A lysine in a loop of the target, an SH3 domain-containing protein from an unclassified Bacillus, sat where both chains of the starting antibody Fv converged.

Target sequence: MKKDVITKAGTINLGYSTASLGNGKYSVVMAATDTSKNRSSVTTTFVVKKVVKPKMGKVTVSRLNVRATTSTKSKVISTLKKNQSVTIVSTKGSWKKIKFGKATGYVSSKYIK

Starting design: VH: EVQLLESGGGLEQPGGSLRLSCVVSGFTRPVFGMNWVRQAPGKGLEWVAIIELGGGNKYHADSVKGRFTISRDDSKNTLFLQMNNLRAEDTAVYYCTTETEVNTYIPMEFWGQGTLVTVSS VL: DIVMTQSPLSLPVSPGEPASISCRSTQSLLSGGNNFLDWYLQKPGQSPQLLIYLASNRLSGVPDRFSGSGSGTYFTLKISRVEAEDFGVYYCVQGLNDWSTFGQGTKLEIK

Backbone model:
Amino acid sequence: MKKDVITKAGTINLGYSTASLGNGKYSVVMAATDTSKNRSSVTTTFVVKKVVKPKMGKVTVSRLNVRATTSTKSKVISTLKKNQSVTIVSTKGSWKKIKFGKATGYVSSKYIK
Amino acid sequence: EVQLLESGGGLEQPGGSLRLSCVVSGFTRPVFGMNWVRQAPGKGLEWVAIIELGGGNKYHADSVKGRFTISRDDSKNTLFLQMNNLRAEDTAVYYCTTETEVNTYIPMEFWGQGTLVTVSS
Amino acid sequence: DIVMTQSPLSLPVSPGEPASISCRSTQSLLSGGNNFLDWYLQKPGQSPQLLIYLASNRLSGVPDRFSGSGSGTYFTLKISRVEAEDFGVYYCVQGLNDWSTFGQGTKLEIK
Repeated sequence: MKKDVITKAGTINLGYSTASLGNGKYSVVMAATDTSKNRSSVTTTFVVKKVVKPKMGKVTVSRLNVRATTSTKSKVISTLKKNQSVTIVSTKGSWKKIKFGKATGYVSSKYIK
Repeated sequence: EVQLLESGGGLEQPGGSLRLSCVVSGFTRPVFGMNWVRQAPGKGLEWVAIIELGGGNKYHADSVKGRFTISRDDSKNTLFLQMNNLRAEDTAVYYCTTETEVNTYIPMEFWGQGTLVTVSS
Repeated sequence: DIVMTQSPLSLPVSPGEPASISCRSTQSLLSGGNNFLDWYLQKPGQSPQLLIYLASNRLSGVPDRFSGSGSGTYFTLKISRVEAEDFGVYYCVQGLNDWSTFGQGTKLEIK
């Protein structure tokens, strides 16, 4: 919470950053007291919904199968090489969903770091 | 519901500049890429630029390279096209598109309604 | 650079008749068992809409009168019986690169 002293009527732009806030709904309350001790306040509400950037991962084995679903019995749709970078879309148990080129697929989590 | 809303089109002189915007909303699944595709009056579709989510790779068509720059504001799900040194041949409707997953493929599934850019003396 | 060439550029068809549109690429679009070729329809006054992805897969909601086929450098879109809502411009699009390349378009129009 920050406090400023204002001695004249007018418009204020305080410019506070939301970078350190987590996701959620927040309120900003501006309160002012005049020289006669009258008090007023204005409340405005905003939502912080940060965009989560996809994480990059690297293949740790010489050859890694990419599969259509989260099963070792599902179709192998591609293979990756050691140190190949991929985009991690999500993690589902022992599997990671990845993007590679214009395709998606699943790989074992233990072979991506 | 998925919405793509382009804005920023208008009339400019050769050598001028415009910035196009596309606000993307309503997606419940990740958006893997965002494109600009243009269509000159009475002509076919021409790809202009792509920015990929994850890795941030950008690509521009040779016809606009060095003049146009694609960018994205991650915090607002907004796509931009900065268009500098405009030429008459840049006159077109500019569509924004998103690449989303269909099965294990990522095509240009969703398209905006387009914004018109006119470049004339 | 991959160049996509469509034929014909204009195709007059009466409702109820079949239609066939071809698309050629200067490089094979076959990679890893998939042909990276998509088909779009742009109806008059509308934005393009995806019909067929990866050469032969209909997007959900696309009628089964549309079929795509082909492999490598030559692809075909067929409409078994053209309906009034099918008129417009059809584009083939390569997706092998990180970017896309469009054919010139084929205008399907009432004969």

All structures and outcomes described here were predicted by computation, and none was measured. HC and LC mark the binder's heavy and light chains, each numbered sequentially rather than by an antibody convention.

That lysine, target K102, formed a salt bridge with HC E99, lay against HC Y105, and had hydrogen bonds involving backbone with HC I106 and LC D98.

## Variant 1: HC I106E

HC I106E ranked worse than the starting design. The isoleucine, in CDR-H3, had rested against target K99, K102 and T104; with glutamate, the binder could not be placed reliably. An acid near lysines looks attractive, but their long hydrocarbon stems probably suited a nonpolar neighbour.

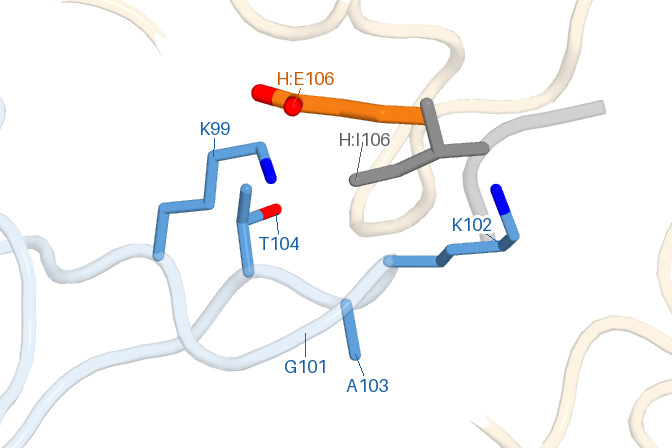
HC I106E, with the old side chain gray, the new one orange, and target residues including K99, K102 and T104 blue. Dashes in these pictures mark polar contacts in a single prediction; the text counts only contacts that most of the models share.

## Variant 2: HC Y105W

HC Y105W was inferior by the score. The tyrosine had leaned on target K102, whereas tryptophan left the binding mode uncertain, perhaps because the larger ring fitted poorly.

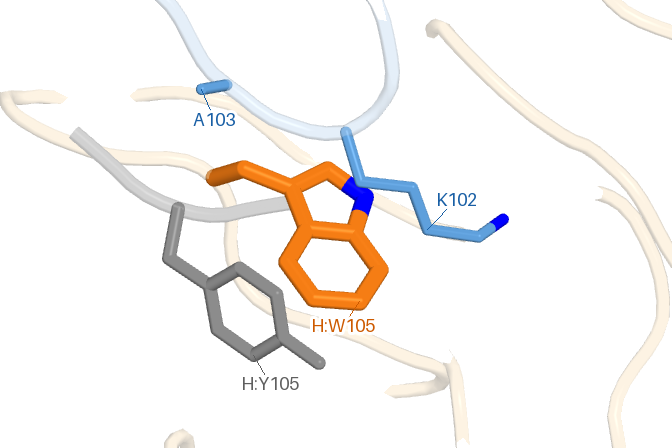
HC Y105W beside target K102 and A103, superimposed on the earlier design's pose.

## Variant 3: HC Y105R

HC Y105R ranked better and became the best design so far. Tyrosine's packing against target K102 gave way to a hydrogen bond from arginine to that residue's backbone. A long, flexible donor could presumably reach the backbone while avoiding the lysine's positive tip.

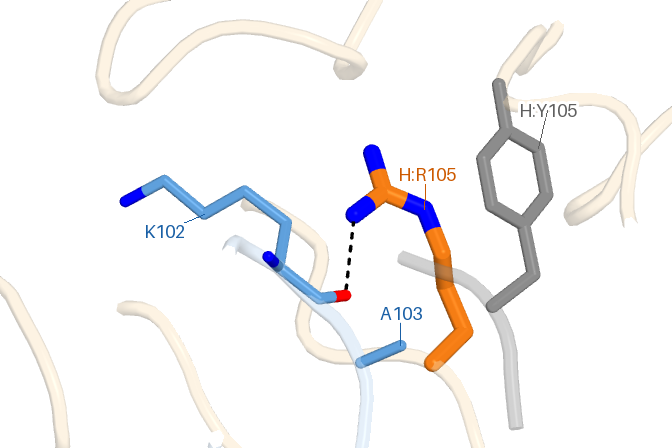
HC Y105R with target K102 and A103.

## Variant 4: HC V31M and I106D

Together, HC V31M and I106D were predicted to destabilize the complex greatly. HC V31, in CDR-H1, had contacted target V51 and paired its backbone with target V52, while HC I106 did similar work around target K102. No dependable pose emerged. The aspartate echoed the earlier glutamate, although the methionine may have contributed.

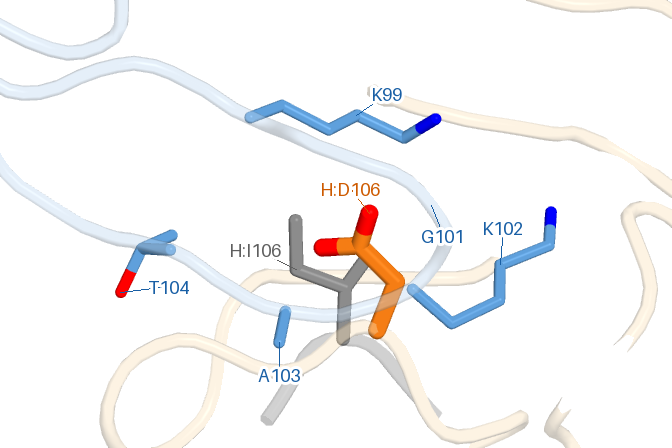
HC I106D near target K99, K102 and T104, superimposed on the earlier design's pose.

## Variant 5: HC F27G

The predicted effect of HC F27G was negative. This CDR-H1 phenylalanine had only grazed target K49 and V51, and glycine kept no consistent contact. The binder shifted, and framework residue HC N77 lost its packing with target K50 and its hydrogen bond to the target V51 backbone.

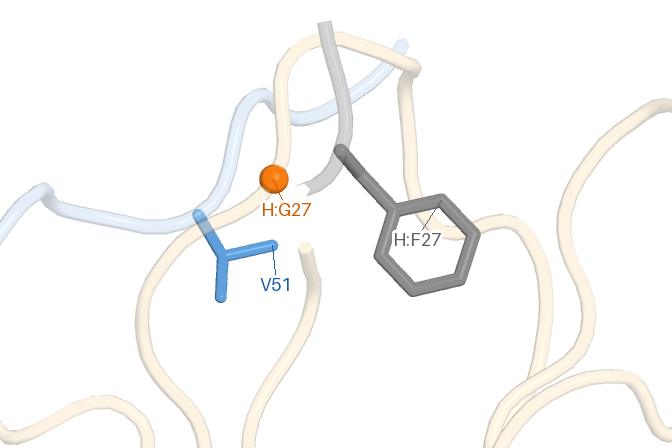
HC F27G with target V51.

## Variant 6: HC F27G and T104G

Combining HC F27G with HC T104G was superior by the score, and both edits were carried forward. HC G27 lightly brushed target K49 and V52, and HC G104 preserved the threonine's backbone pairing with target T104. HC P30 gained packing against target V52 and P54, while HC E101 traded its contacts with target T104 for target V89.

Since HC F27G alone had ranked worse, HC T104G made the difference in this background, possibly by letting CDR-H3 settle differently. It was never tried by itself.

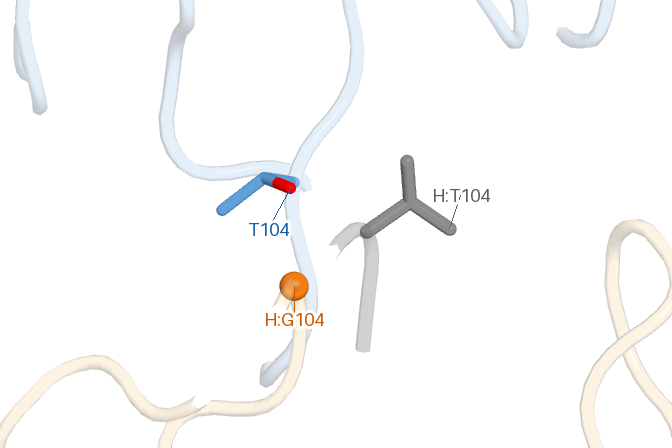
HC T104G opposite target T104.

## Variant 7: HC G27F and I106F

HC G27F with I106F ranked worse than the best design so far. The restored HC F27 again skimmed target K49 and V51. HC F106 reached target V89, K99 and T104 but lacked isoleucine's backbone bond to target K102, and HC G104 lost its own to target T104. The bulky ring at HC 106 may have pried the backbones apart, though the edits were not separated.

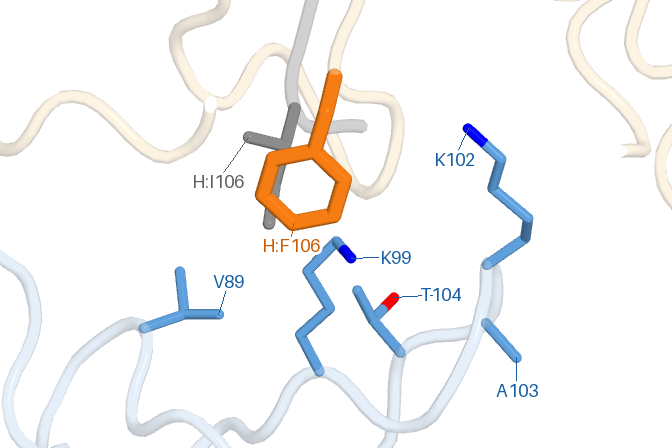
HC I106F among target V89, K99, K102 and T104.

## Variant 8: HC E99W and R105K

The pair HC E99W and R105K was far inferior by the score. The original residues had held target K102 through a salt bridge and a hydrogen bond to its backbone, and the variant had no trustworthy placement. Tryptophan cannot pair with a charge as glutamate does, and lysine offers fewer donors than arginine; either could have mattered.

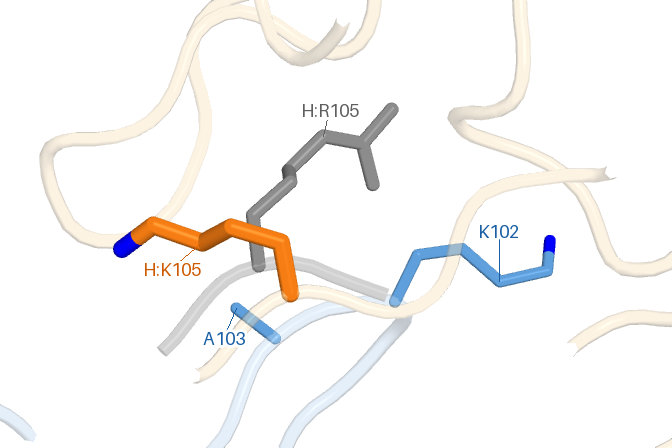
HC R105K with target K102 and A103.

## Variant 9: HC R105Y

The reversion HC R105Y had a strongly negative predicted effect. Tyrosine lay against target K102 without arginine's hydrogen bond, and the pose moved. Despite some new contacts, HC V24 and V31 came off target V51, and HC P30 off target P54. Arginine's bond apparently helped position even distant parts of the binder.

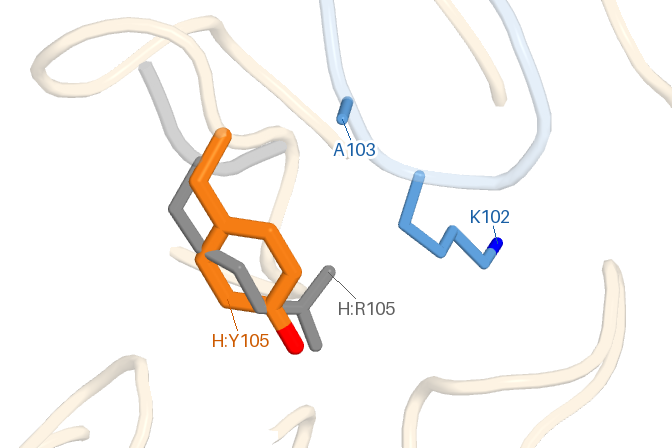
HC R105Y near target K102 and A103, with the old binder superimposed on the new pose.

## Variant 10: HC F32S

HC F32S ranked far worse. The CDR-H1 ring had spanned target P54, T87, V89 and K99, and with serine the complex could not be modelled with confidence. A small polar group was probably unable to cover this largely nonpolar patch.

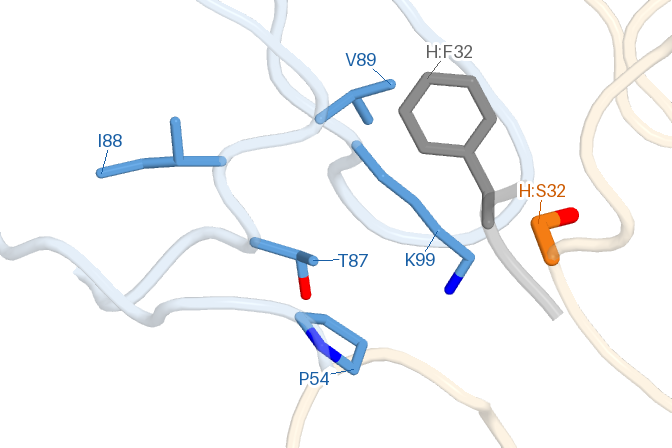
HC F32S with target P54, T87, V89 and K99.

## Variant 11: HC G26E and E101W

HC G26E plus E101W was predicted to destabilize the complex severely. HC G26 had been in marginal contact with target K49, while HC E101 lay against target V89 and formed a salt bridge with target K97. The new pose was unreliable. Losing that charge pair was a plausible cause, but neither edit was tested alone.

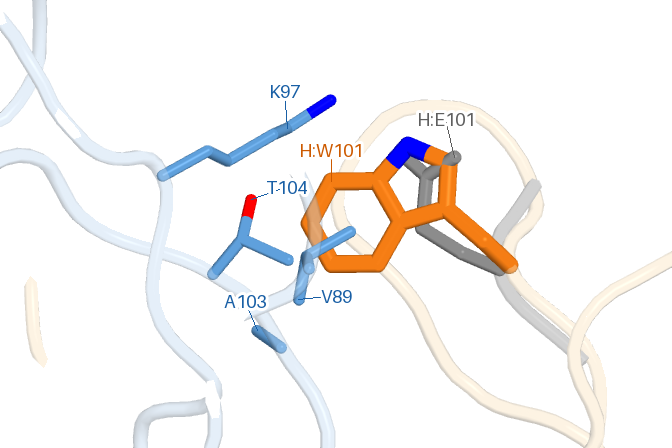
HC E101W near target V89, K97 and T104, superimposed on the earlier design's pose.

## Variant 12: LC G95A

LC G95A ranked about the same and was not kept. In CDR-L3, alanine turned a glancing contact with target K102 into packing. HC E52 gained a salt bridge to target K99, but HC R72 approached the like-charged target K53, perhaps offsetting the gains.

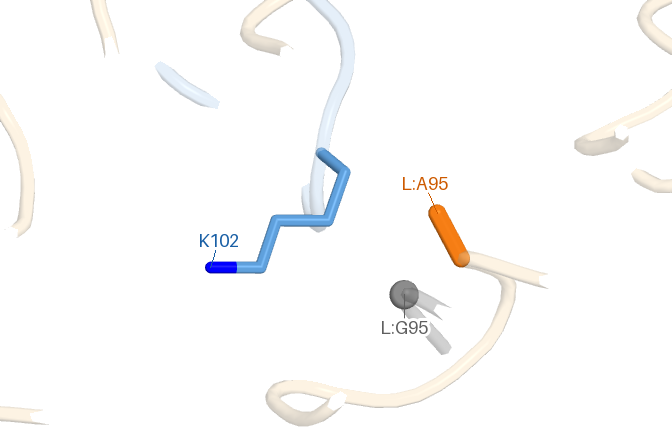
LC G95A with target K102.

## Variant 13: HC G104Y

By the score, HC G104Y was inferior. Tyrosine retained the backbone bond to target T104 and added packing with target I77, but the binder shifted, pulling HC P30 from target V52 and P54 and HC V24 from target V51. HC E101 returned to target T104, as with threonine at HC 104, suggesting that a side chain here encouraged a less favorable seating.

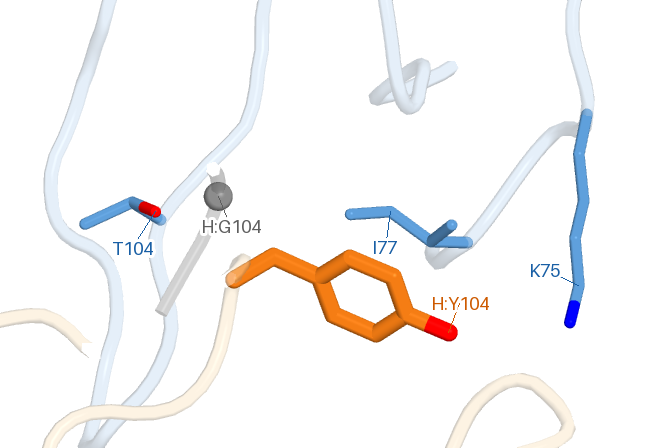
HC G104Y with target K75, I77 and T104.

## Variant 14: LC F36N

LC F36N was predicted to stabilize the complex and joined the best design so far. The CDR-L1 phenylalanine had pressed against target K102 and A103, whereas asparagine scarcely reached target A103. However, HC E99 and R105 gained packing with target K102, and HC E52 formed a salt bridge with target K99. Removing the ring may have let the heavy chain close in.

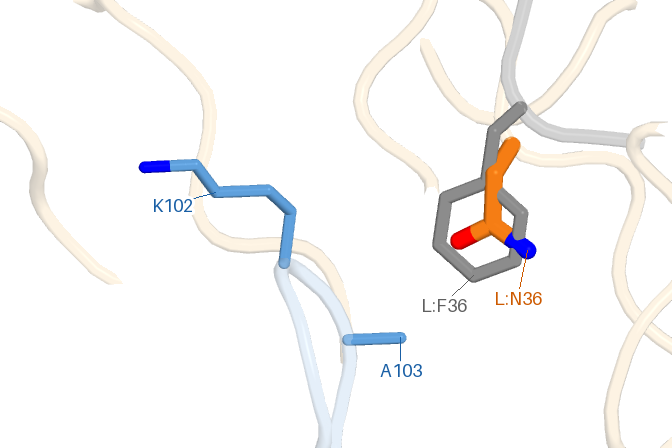
LC F36N with target K102 and A103.

## Variant 15: HC R29L

HC R29L ranked far worse. Both side chains had only fringe contact with target V52, so direct contacts did not explain the drop. Elsewhere, packing was lost between HC P30 and target V52, HC M34 and target V51, and HC D74 and target K53. Arginine may have supported the shape of CDR-H1.

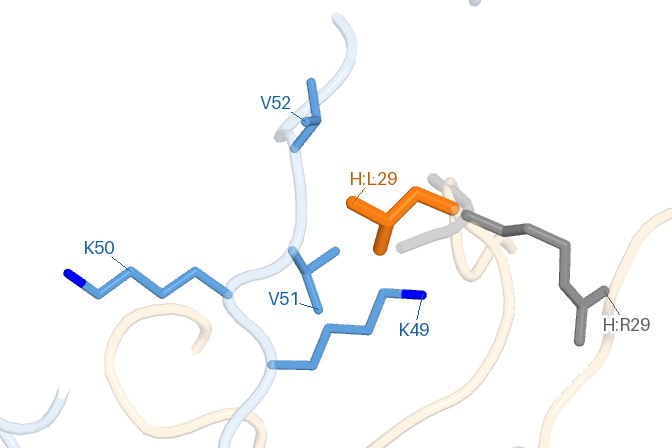
HC R29L alongside target K49, K50, V51 and V52.

## Variant 16: LC N97D

The predicted effect of LC N97D was essentially neutral, and the asparagine stayed. Either CDR-L3 residue hardly met target K102. The added acid found no salt bridge, and neighbouring LC D98 lost its bridge to target K99.

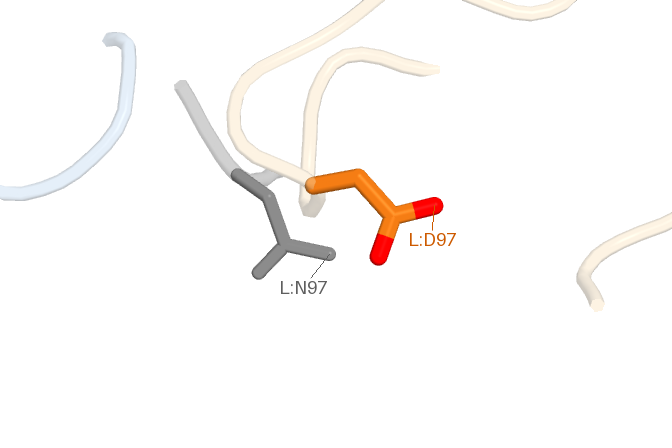
LC N97D, with no target residue near enough to be drawn.

## Variant 17: HC G54W and LC G32V

HC G54W with LC G32V ranked worse. Both replaced faint contacts with firmer packing, the CDR-H2 tryptophan against target M56 and the CDR-L1 valine against target I77. Yet target K99 lost its salt bridges with HC E52 and LC D98, which may have outweighed the added surface. Neither edit could be singled out.

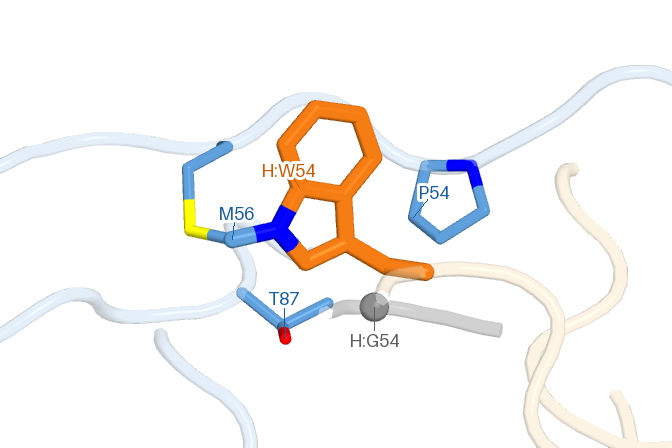
HC G54W with target P54, M56 and T87.

## The final design

The best design overall was variant 14, carrying HC F27G, T104G and Y105R with LC F36N. It ranked far better than the start, and its interface was predicted with confidence.

Final sequence: VH: EVQLLESGGGLEQPGGSLRLSCVVSGGTRPVFGMNWVRQAPGKGLEWVAIIELGGGNKYHADSVKGRFTISRDDSKNTLFLQMNNLRAEDTAVYYCTTETEVNGRIPMEFWGQGTLVTVSS VL: DIVMTQSPLSLPVSPGEPASISCRSTQSLLSGGNNNLDWYLQKPGQSPQLLIYLASNRLSGVPDRFSGSGSGTYFTLKISRVEAEDFGVYYCVQGLNDWSTFGQGTKLEIK

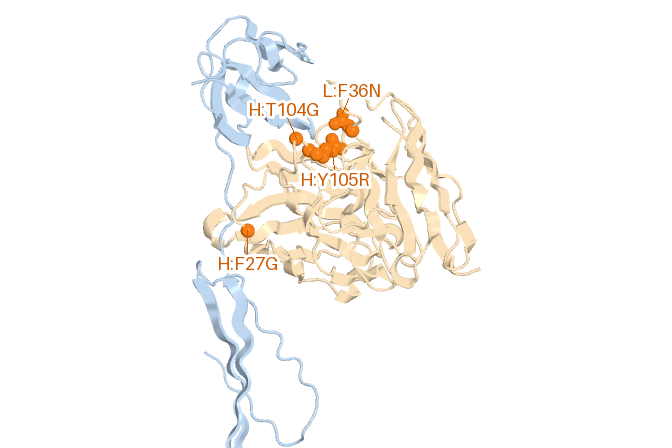
The final complex, with the target pale blue, the binder pale orange, and side chains that differ from the start as orange spheres.

The predictions favored a binder that met this lysine-rich surface through charge, nonpolar packing and backbone pairing. Acids at HC 52, 74, 99 and 101 and LC 98 formed the salt bridges. CDR-H3 ran along the backbone of target K102 to T104, doing best with glycine at HC 104, arginine as a donor at HC 105 and aliphatic isoleucine at HC 106. In CDR-H1, HC P30, V31 and aromatic F32 covered the patch around target V51, P54 and V89, with arginine preferred to leucine at HC 29. Smaller, polar asparagine suited LC 36.

The predictions argued against acids at HC 106, aromatic rings at HC 104 or 105, serine at HC 32, and extra peripheral packing that came at the expense of backbone pairing or the salt bridges to target K99.